Side-chain mutations in a minibinder against recombination endonuclease VII

Target, recombination endonuclease VII: MSAERRCKDCPTDRPQRPAPHPGPRCHTHHRAKRRADATRAHARRVETVYGITGDDYDRLYAAQGGVCAICQRATGKARRLAVDHNHDTGDVRGLLCGPCNHILIGRWPRDALARAVTYLDHPPAAQTLNQPRTDPT

Starting binder, 80 residues in three helices: SPGERLRRIYENFQALNDRLTELEEELEKLDEDSPRYMEVAKEIVETVRKMDEADEENNFPPEDLEIEEYYDDIEEYVYN

Modelled complex:
């Protein structure tokens, strides 16, 4: 019978956890190693495709409060936020979840989005039908 | 209608994002050795899979959809 392997990354001044996965690490350090590898791979892709560094991505993420800049709901932890950019200039704008990137700003020109905000704030019915202000509830 | 279809697609993705956030918050509180940890991690993988399938169905452009590697022992179990 094989001896149970012990995690090579656990601190040596404490009991080392078993390594049940393929490879030399316990569940905790196996996930940590895979996460570090994925982070490096992601940073490389972001640099290759969008021309910003992994540090630039992290700065944007932190500046946005760790969520999609528009919906403010998607965290990007399990499914990373997309790097949004201006197709005409190449400038990066920020980090968005798929729906906000593809459905919201990807489908509507800037002017239409501006008109939608104006419409919600000043619906024609309020003025044309002499209605009270829209209840925000 | 096309407008109603787009709204339903957007709302479905937002519901999936909300669910994902709930699962991530629960996972952070759980002991990695608990059976509940594995259950939540599997549901995270499945929720991301549903989002990927919806992207393909709607012909959205490719983007970075890589699942974080710290769930990879779950993925290996589920897929292999």

The target site was rich in arginine, with a largely nonpolar patch at Pro99, Cys100, Ile103 and Leu104. Binder helix 1 ran from this patch along the target loop spanning Cys71 to Arg80, while the acidic helix 3 faced target Arg31, Arg34 and Arg45. All structures and effects on binding described here are a model's predictions, presumably reasonable but never measured.

Trial 1 changed Tyr10 to Phe, Gln14 to Phe and Tyr70 to Ile, and was far superior to the start by the score. In helix 1, Phe10 kept target Pro99, Cys100 and Leu104 but left Ile103, while Phe14 added target Ala74 to the glutamine's contacts with Cys71 and Arg73. Ile70 in helix 3 kept target Arg35 and lost Arg31. The binder shifted, bringing its Phe13 against target Ala74 and Cys97. A more hydrophobic helix 1 may have suited this surface, although no mutation was isolated. This variant became the working design.

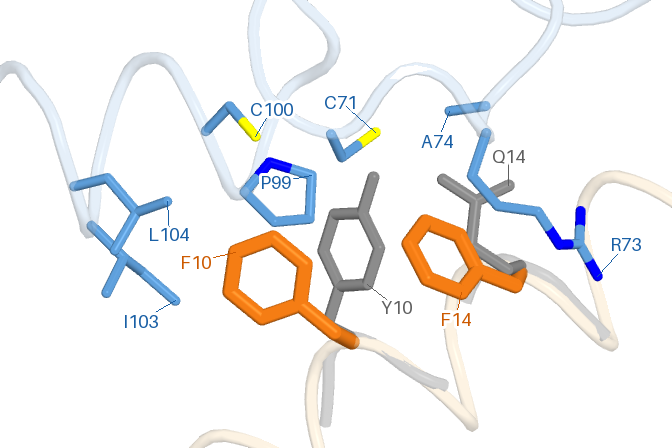
Tyr10 to Phe and Gln14 to Phe near target Arg73 and Pro99, with the old binder overlaid on the new pose (old side chains gray, new orange, target residues blue). Each close-up shows one of several predicted models, with close polar atoms joined by dashes; a bond that most other predictions lack is treated as absent in the text.

Trial 2 changed Glu32 to Gln, which left the score about level and was not kept. This loop residue lost its salt bridge to target Arg17 but still lay against Arg17 and His27 and hydrogen-bonded to Thr28, suggesting that its charge was dispensable.

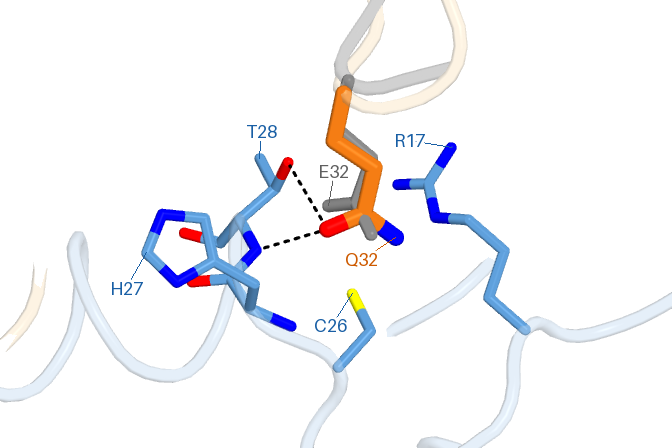
Glu32 to Gln beside target Arg17, His27 and Thr28.

In trial 3, Asp52 to Arg proved superior by the score and entered the working design. The aspartate in helix 2 had formed a salt bridge with target Arg79, whereas the arginine put a positive charge beside it. Binder Tyr77 gained contact with target Pro20, but helix 1 lost contacts with target Ala74, Thr75 and Lys77. These changes did not explain the improvement.

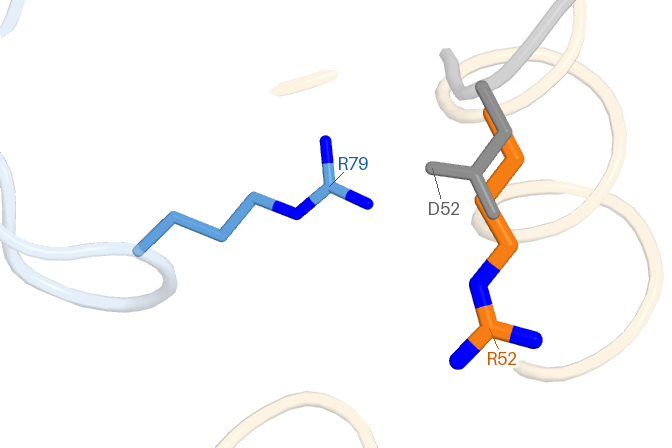
Asp52 to Arg beside target Arg79.

Trial 4 combined Phe60 to Arg with Glu66 to Asp, and was discarded as inferior by the score. Phe60, in the loop before helix 3, had covered target Pro99, His102 and Ile103; the arginine instead sat near the like-charged target Arg79. In helix 3, the shorter Asp66 lost the salt bridge to target Arg45 and the packing against Ala38 and Ala41. Either mutation could have been responsible.

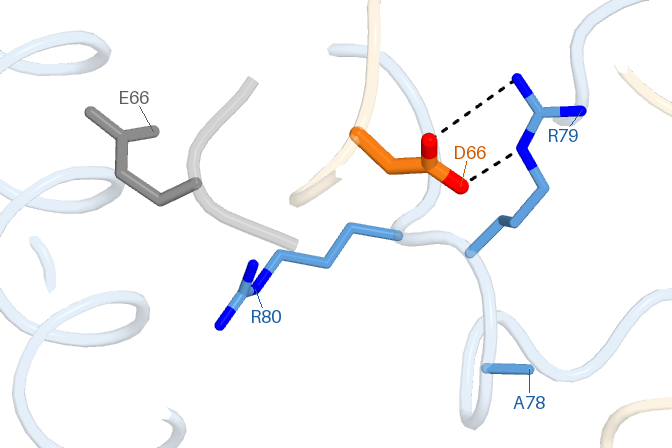
Glu66 to Asp with target Ala78, Arg79 and Arg80, the old binder overlaid on the new pose.

Trial 5, Glu68 to Met, made little difference to the score and was set aside. The helix 3 glutamate had paired with target Arg79, while methionine found no lasting partner, so that salt bridge appeared to contribute little.

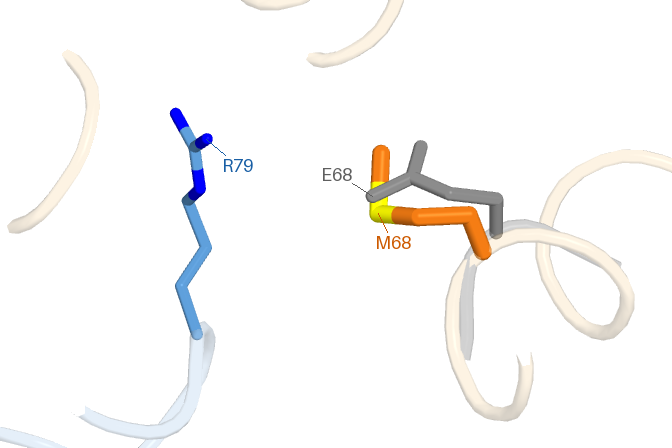
Glu68 to Met with target Arg79.

Trial 6 changed Ile9 to Arg and Leu20 to Phe, both in helix 1; the result was inferior by the score and was dropped. Arg9 gave up the isoleucine's contact with target Ile103, while Phe20 rested on target Ala78 as leucine had. Binder Leu6, Phe10 and Phe13 also lost contacts around the nonpolar patch, suggesting that poorer packing outweighed new polar contacts elsewhere.

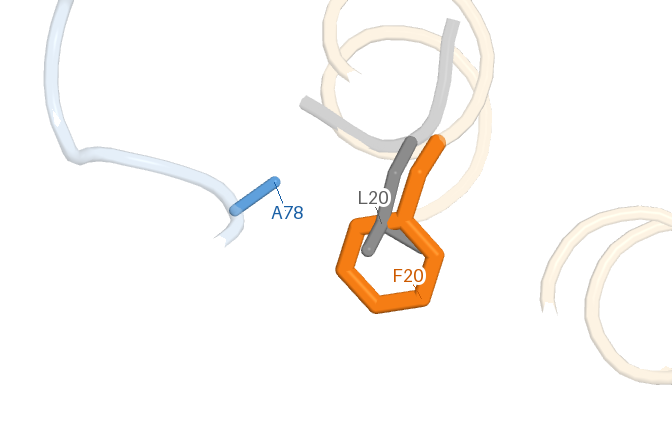
Leu20 to Phe beside target Ala78.

Trial 7 introduced Thr21 to Glu, Glu32 to Asp and Phe60 to Thr. By the score it was inferior, and the working design stood. Glu21 in helix 1 stayed against target Lys77 and added a hydrogen bond to Thr75, and Asp32 preserved most of the glutamate's interactions. Thr60 retained target His102 but lost Pro99 and Ile103, making this small polar side chain the likeliest cause.

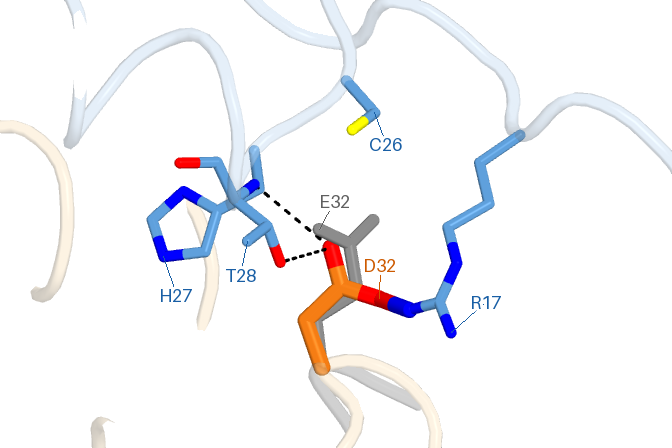
Glu32 to Asp beside target Arg17, His27 and Thr28.

In trial 8, Phe14 to Asp and Asp64 to Ser were together inferior by the score and were not retained. Asp14 formed a salt bridge with target Arg73 but lacked the ring's contacts with Cys71 and Ala74. In the binder loop, Ser64 lost the salt bridge to target Arg80. The new charge pair apparently did not make up for these losses.

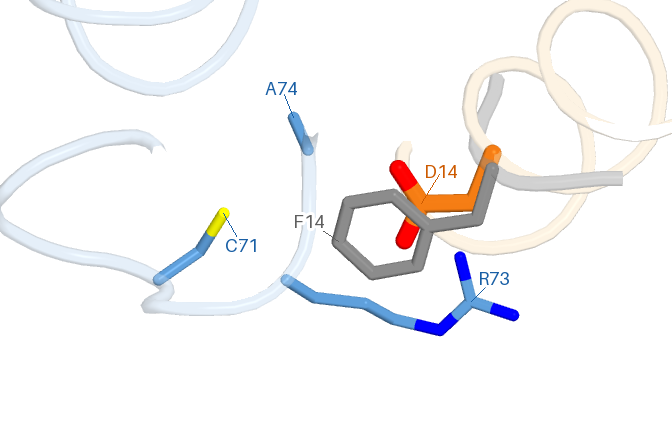
Phe14 to Asp with target Cys71, Arg73 and Ala74.

Trial 9 paired Phe60 to Ser with Ile67 to Glu, and was rejected as far inferior by the score. The variant could not be placed reliably on the target, so its contacts were unknown. Serine removed the ring that had covered target Pro99, His102 and Ile103, a plausible cause. Ile67 in helix 3 had only grazed the target, but a charge there may also have mattered.

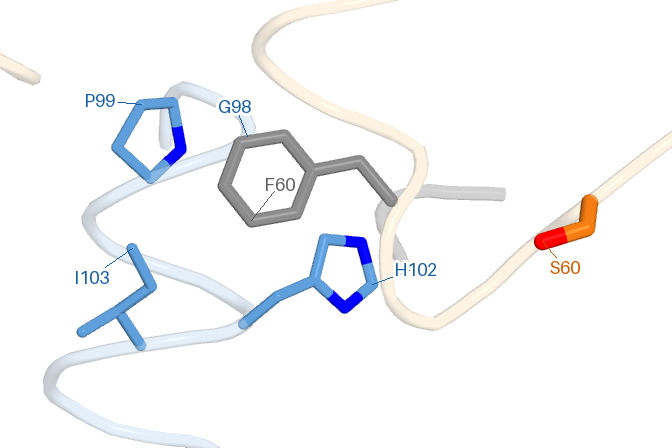
Phe60 to Ser with target Gly98, Pro99, His102 and Ile103, the variant overlaid on the earlier pose.

Trial 10 paired Glu28 to Asp with Phe60 to Ile, and was superior by the score. Asp28 in helix 1 kept the salt bridge to target Arg31 and added one to Arg35. Ile60 held all the ring's partners and reached target Gly98, while binder Asn58 gained contact with target Ile103. Position 60 therefore seemed to need hydrophobic bulk but not necessarily a ring. The two effects could not be separated, and both mutations joined the working design.

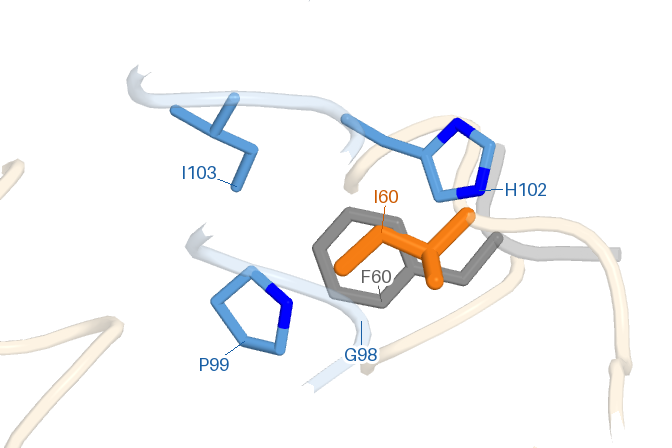
Phe60 to Ile with target Gly98, Pro99, His102 and Ile103.

Trial 11 changed Asp18 to Lys and Tyr77 to Phe, roughly tied with the working design, and was not adopted. Lys18 in helix 1 lost the salt bridge to target Arg73, but binder Glu11 took it up, perhaps compensating. Phe77 in helix 3 lay against target Pro20 and His27 as tyrosine had, so the hydroxyl appeared unnecessary.

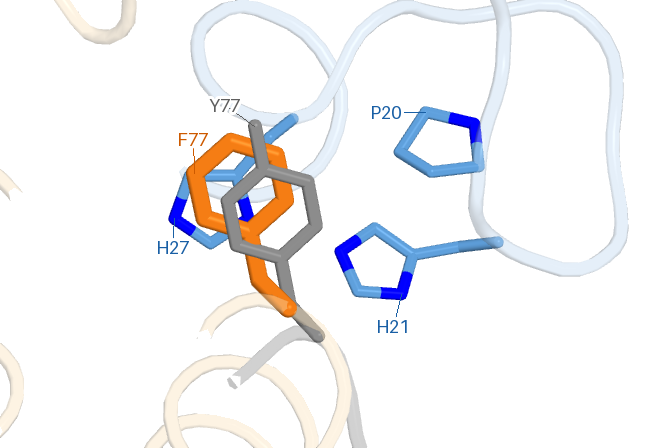
Tyr77 to Phe with target Pro20, His21 and His27.

Trial 12 introduced Phe13 to Met, Pro61 to Tyr and Asp64 to Ser, giving a variant far inferior by the score, which was discarded. Met13 lost the ring's packing against target Ala74, Cys97 and Pro99, and Ser64 lost the hold on target Arg79 and Arg80. Where the loop proline had touched target His102, Tyr61 met Arg79, Gly98 and Pro99, and the binder moved on the site. Lost packing, lost charge pairing and a less rigid loop may all have contributed.

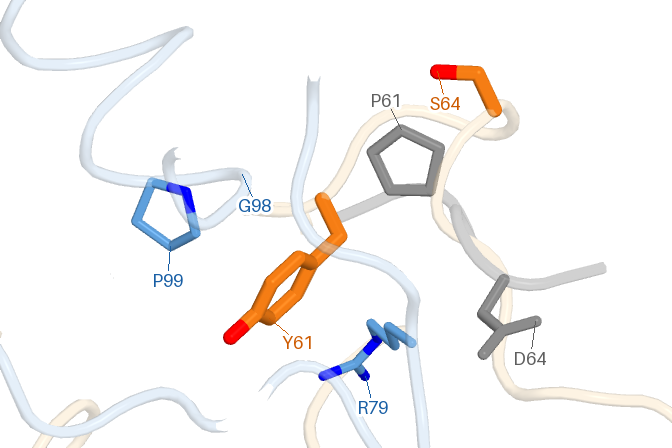
Pro61 to Tyr and Asp64 to Ser with target Arg79, Gly98 and Pro99, the old binder overlaid on the new pose.

In trial 13, Asp18 to Glu left the score essentially unchanged, and aspartate stayed. Both acids paired with target Arg73, so the extra length seemed to offer nothing.

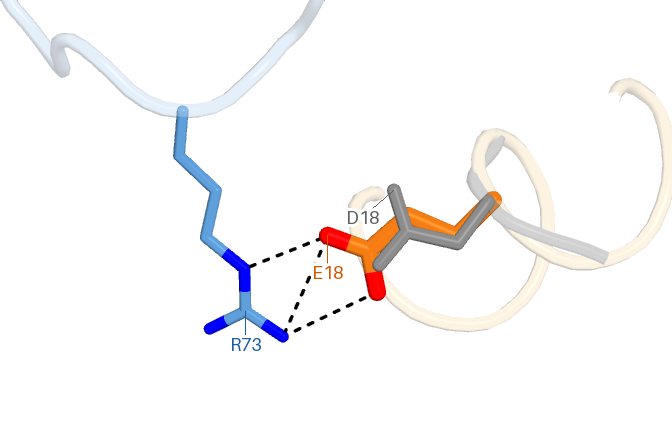
Asp18 to Glu beside target Arg73.

Trial 14, Asp73 to Asn, was comparable by the score and was not kept. The helix 3 aspartate had hydrogen-bonded to target His30 and paired with Arg34, whereas asparagine only brushed them. Those bonds were either minor or offset by gains elsewhere, such as a salt bridge from binder Glu25 to target Lys77.

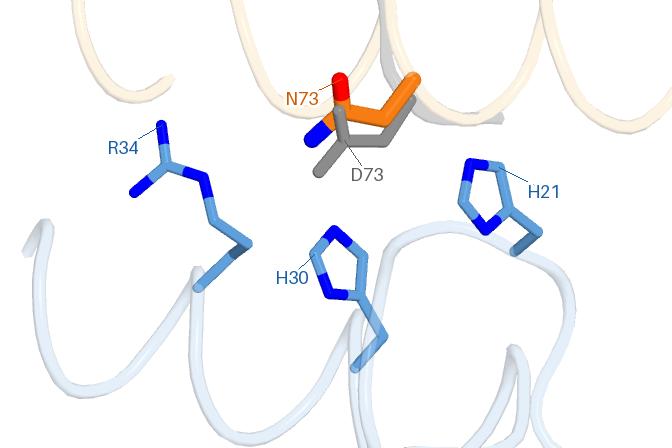
Asp73 to Asn with target His21, His30 and Arg34.

Trial 15 changed Asp73 to Glu; the score hardly moved, and the working design stood. Glutamate preserved the bonds to target His30 and Arg34. Together with the asparagine result, this suggested a position tolerant of modest changes in length or charge.

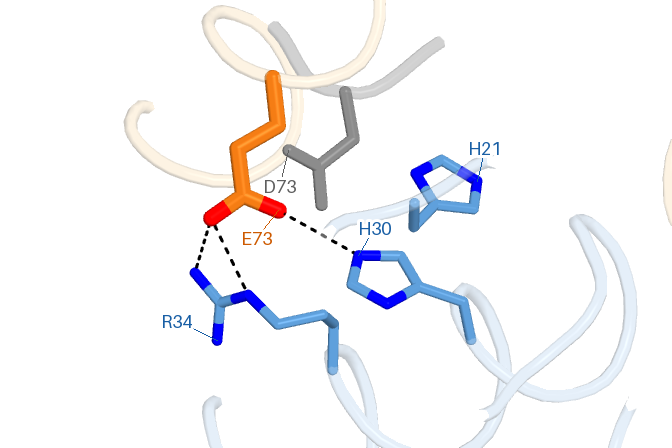
Asp73 to Glu with target His21, His30 and Arg34.

Trial 16 combined Phe13 to His, Phe14 to His and Ile70 to Tyr, scored on a par with the working design, and was not adopted. His13 kept target Cys97 and Pro99 but lost Ala74, and His14 kept target Arg73 and Ala74 but lost Cys71. Tyr70 retained target Arg34 and Arg35 and added packing and a hydrogen bond with Arg31. The histidine rings may have stood in for phenylalanine, or the tyrosine may have offset their losses.

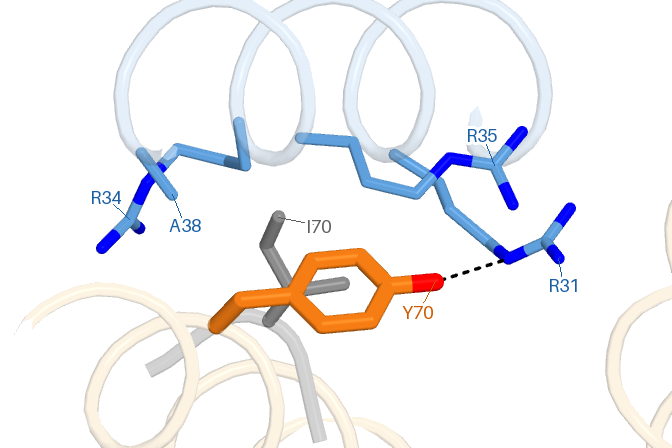
Ile70 to Tyr with target Arg31, Arg34, Arg35 and Ala38.

The best design overall came from trial 10 and was far superior to the start by the score, with a confidently predicted interface. It carried Tyr10 to Phe, Gln14 to Phe, Glu28 to Asp, Asp52 to Arg, Phe60 to Ile and Tyr70 to Ile.

Final binder: SPGERLRRIFENFFALNDRLTELEEELDKLDEDSPRYMEVAKEIVETVRKMREADEENNIPPEDLEIEEIYDDIEEYVYN

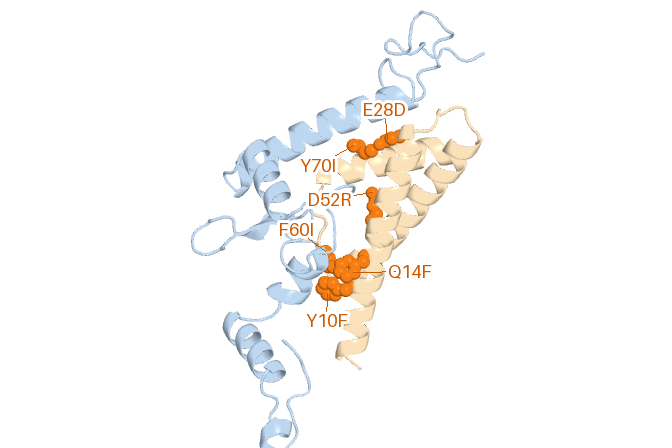
The final complex, with the target pale blue, the binder pale orange and side chains that differ from the start as orange spheres.

The predictions favored hydrophobic cover of the target from Cys97 to Ile103 and around Ala74, supplied by rings at binder positions 10, 13 and 14 and by isoleucine or phenylalanine at 60. Around this core, the favored design placed binder Asp28 against target Arg31 and Arg35, binder Asp64 against target Arg80, and binder Glu66 against target Arg45. These preferences were inferred from combined mutations. Only arginine at binder position 52 improved the score alone, for no evident reason, and the acids at 18, 32, 68 and 73 each appeared replaceable.

The predictions disfavored variants with small polar or charged residues at binder position 60, arginine at 9 or aspartate at 14, as well as those that removed the acid at 64 or shortened it at 66. Met13, Tyr61 and Glu67 in the binder appeared only in far inferior combinations. For predicted binding to this arginine-rich site, preserving nonpolar packing seemed to matter more than adding salt bridges.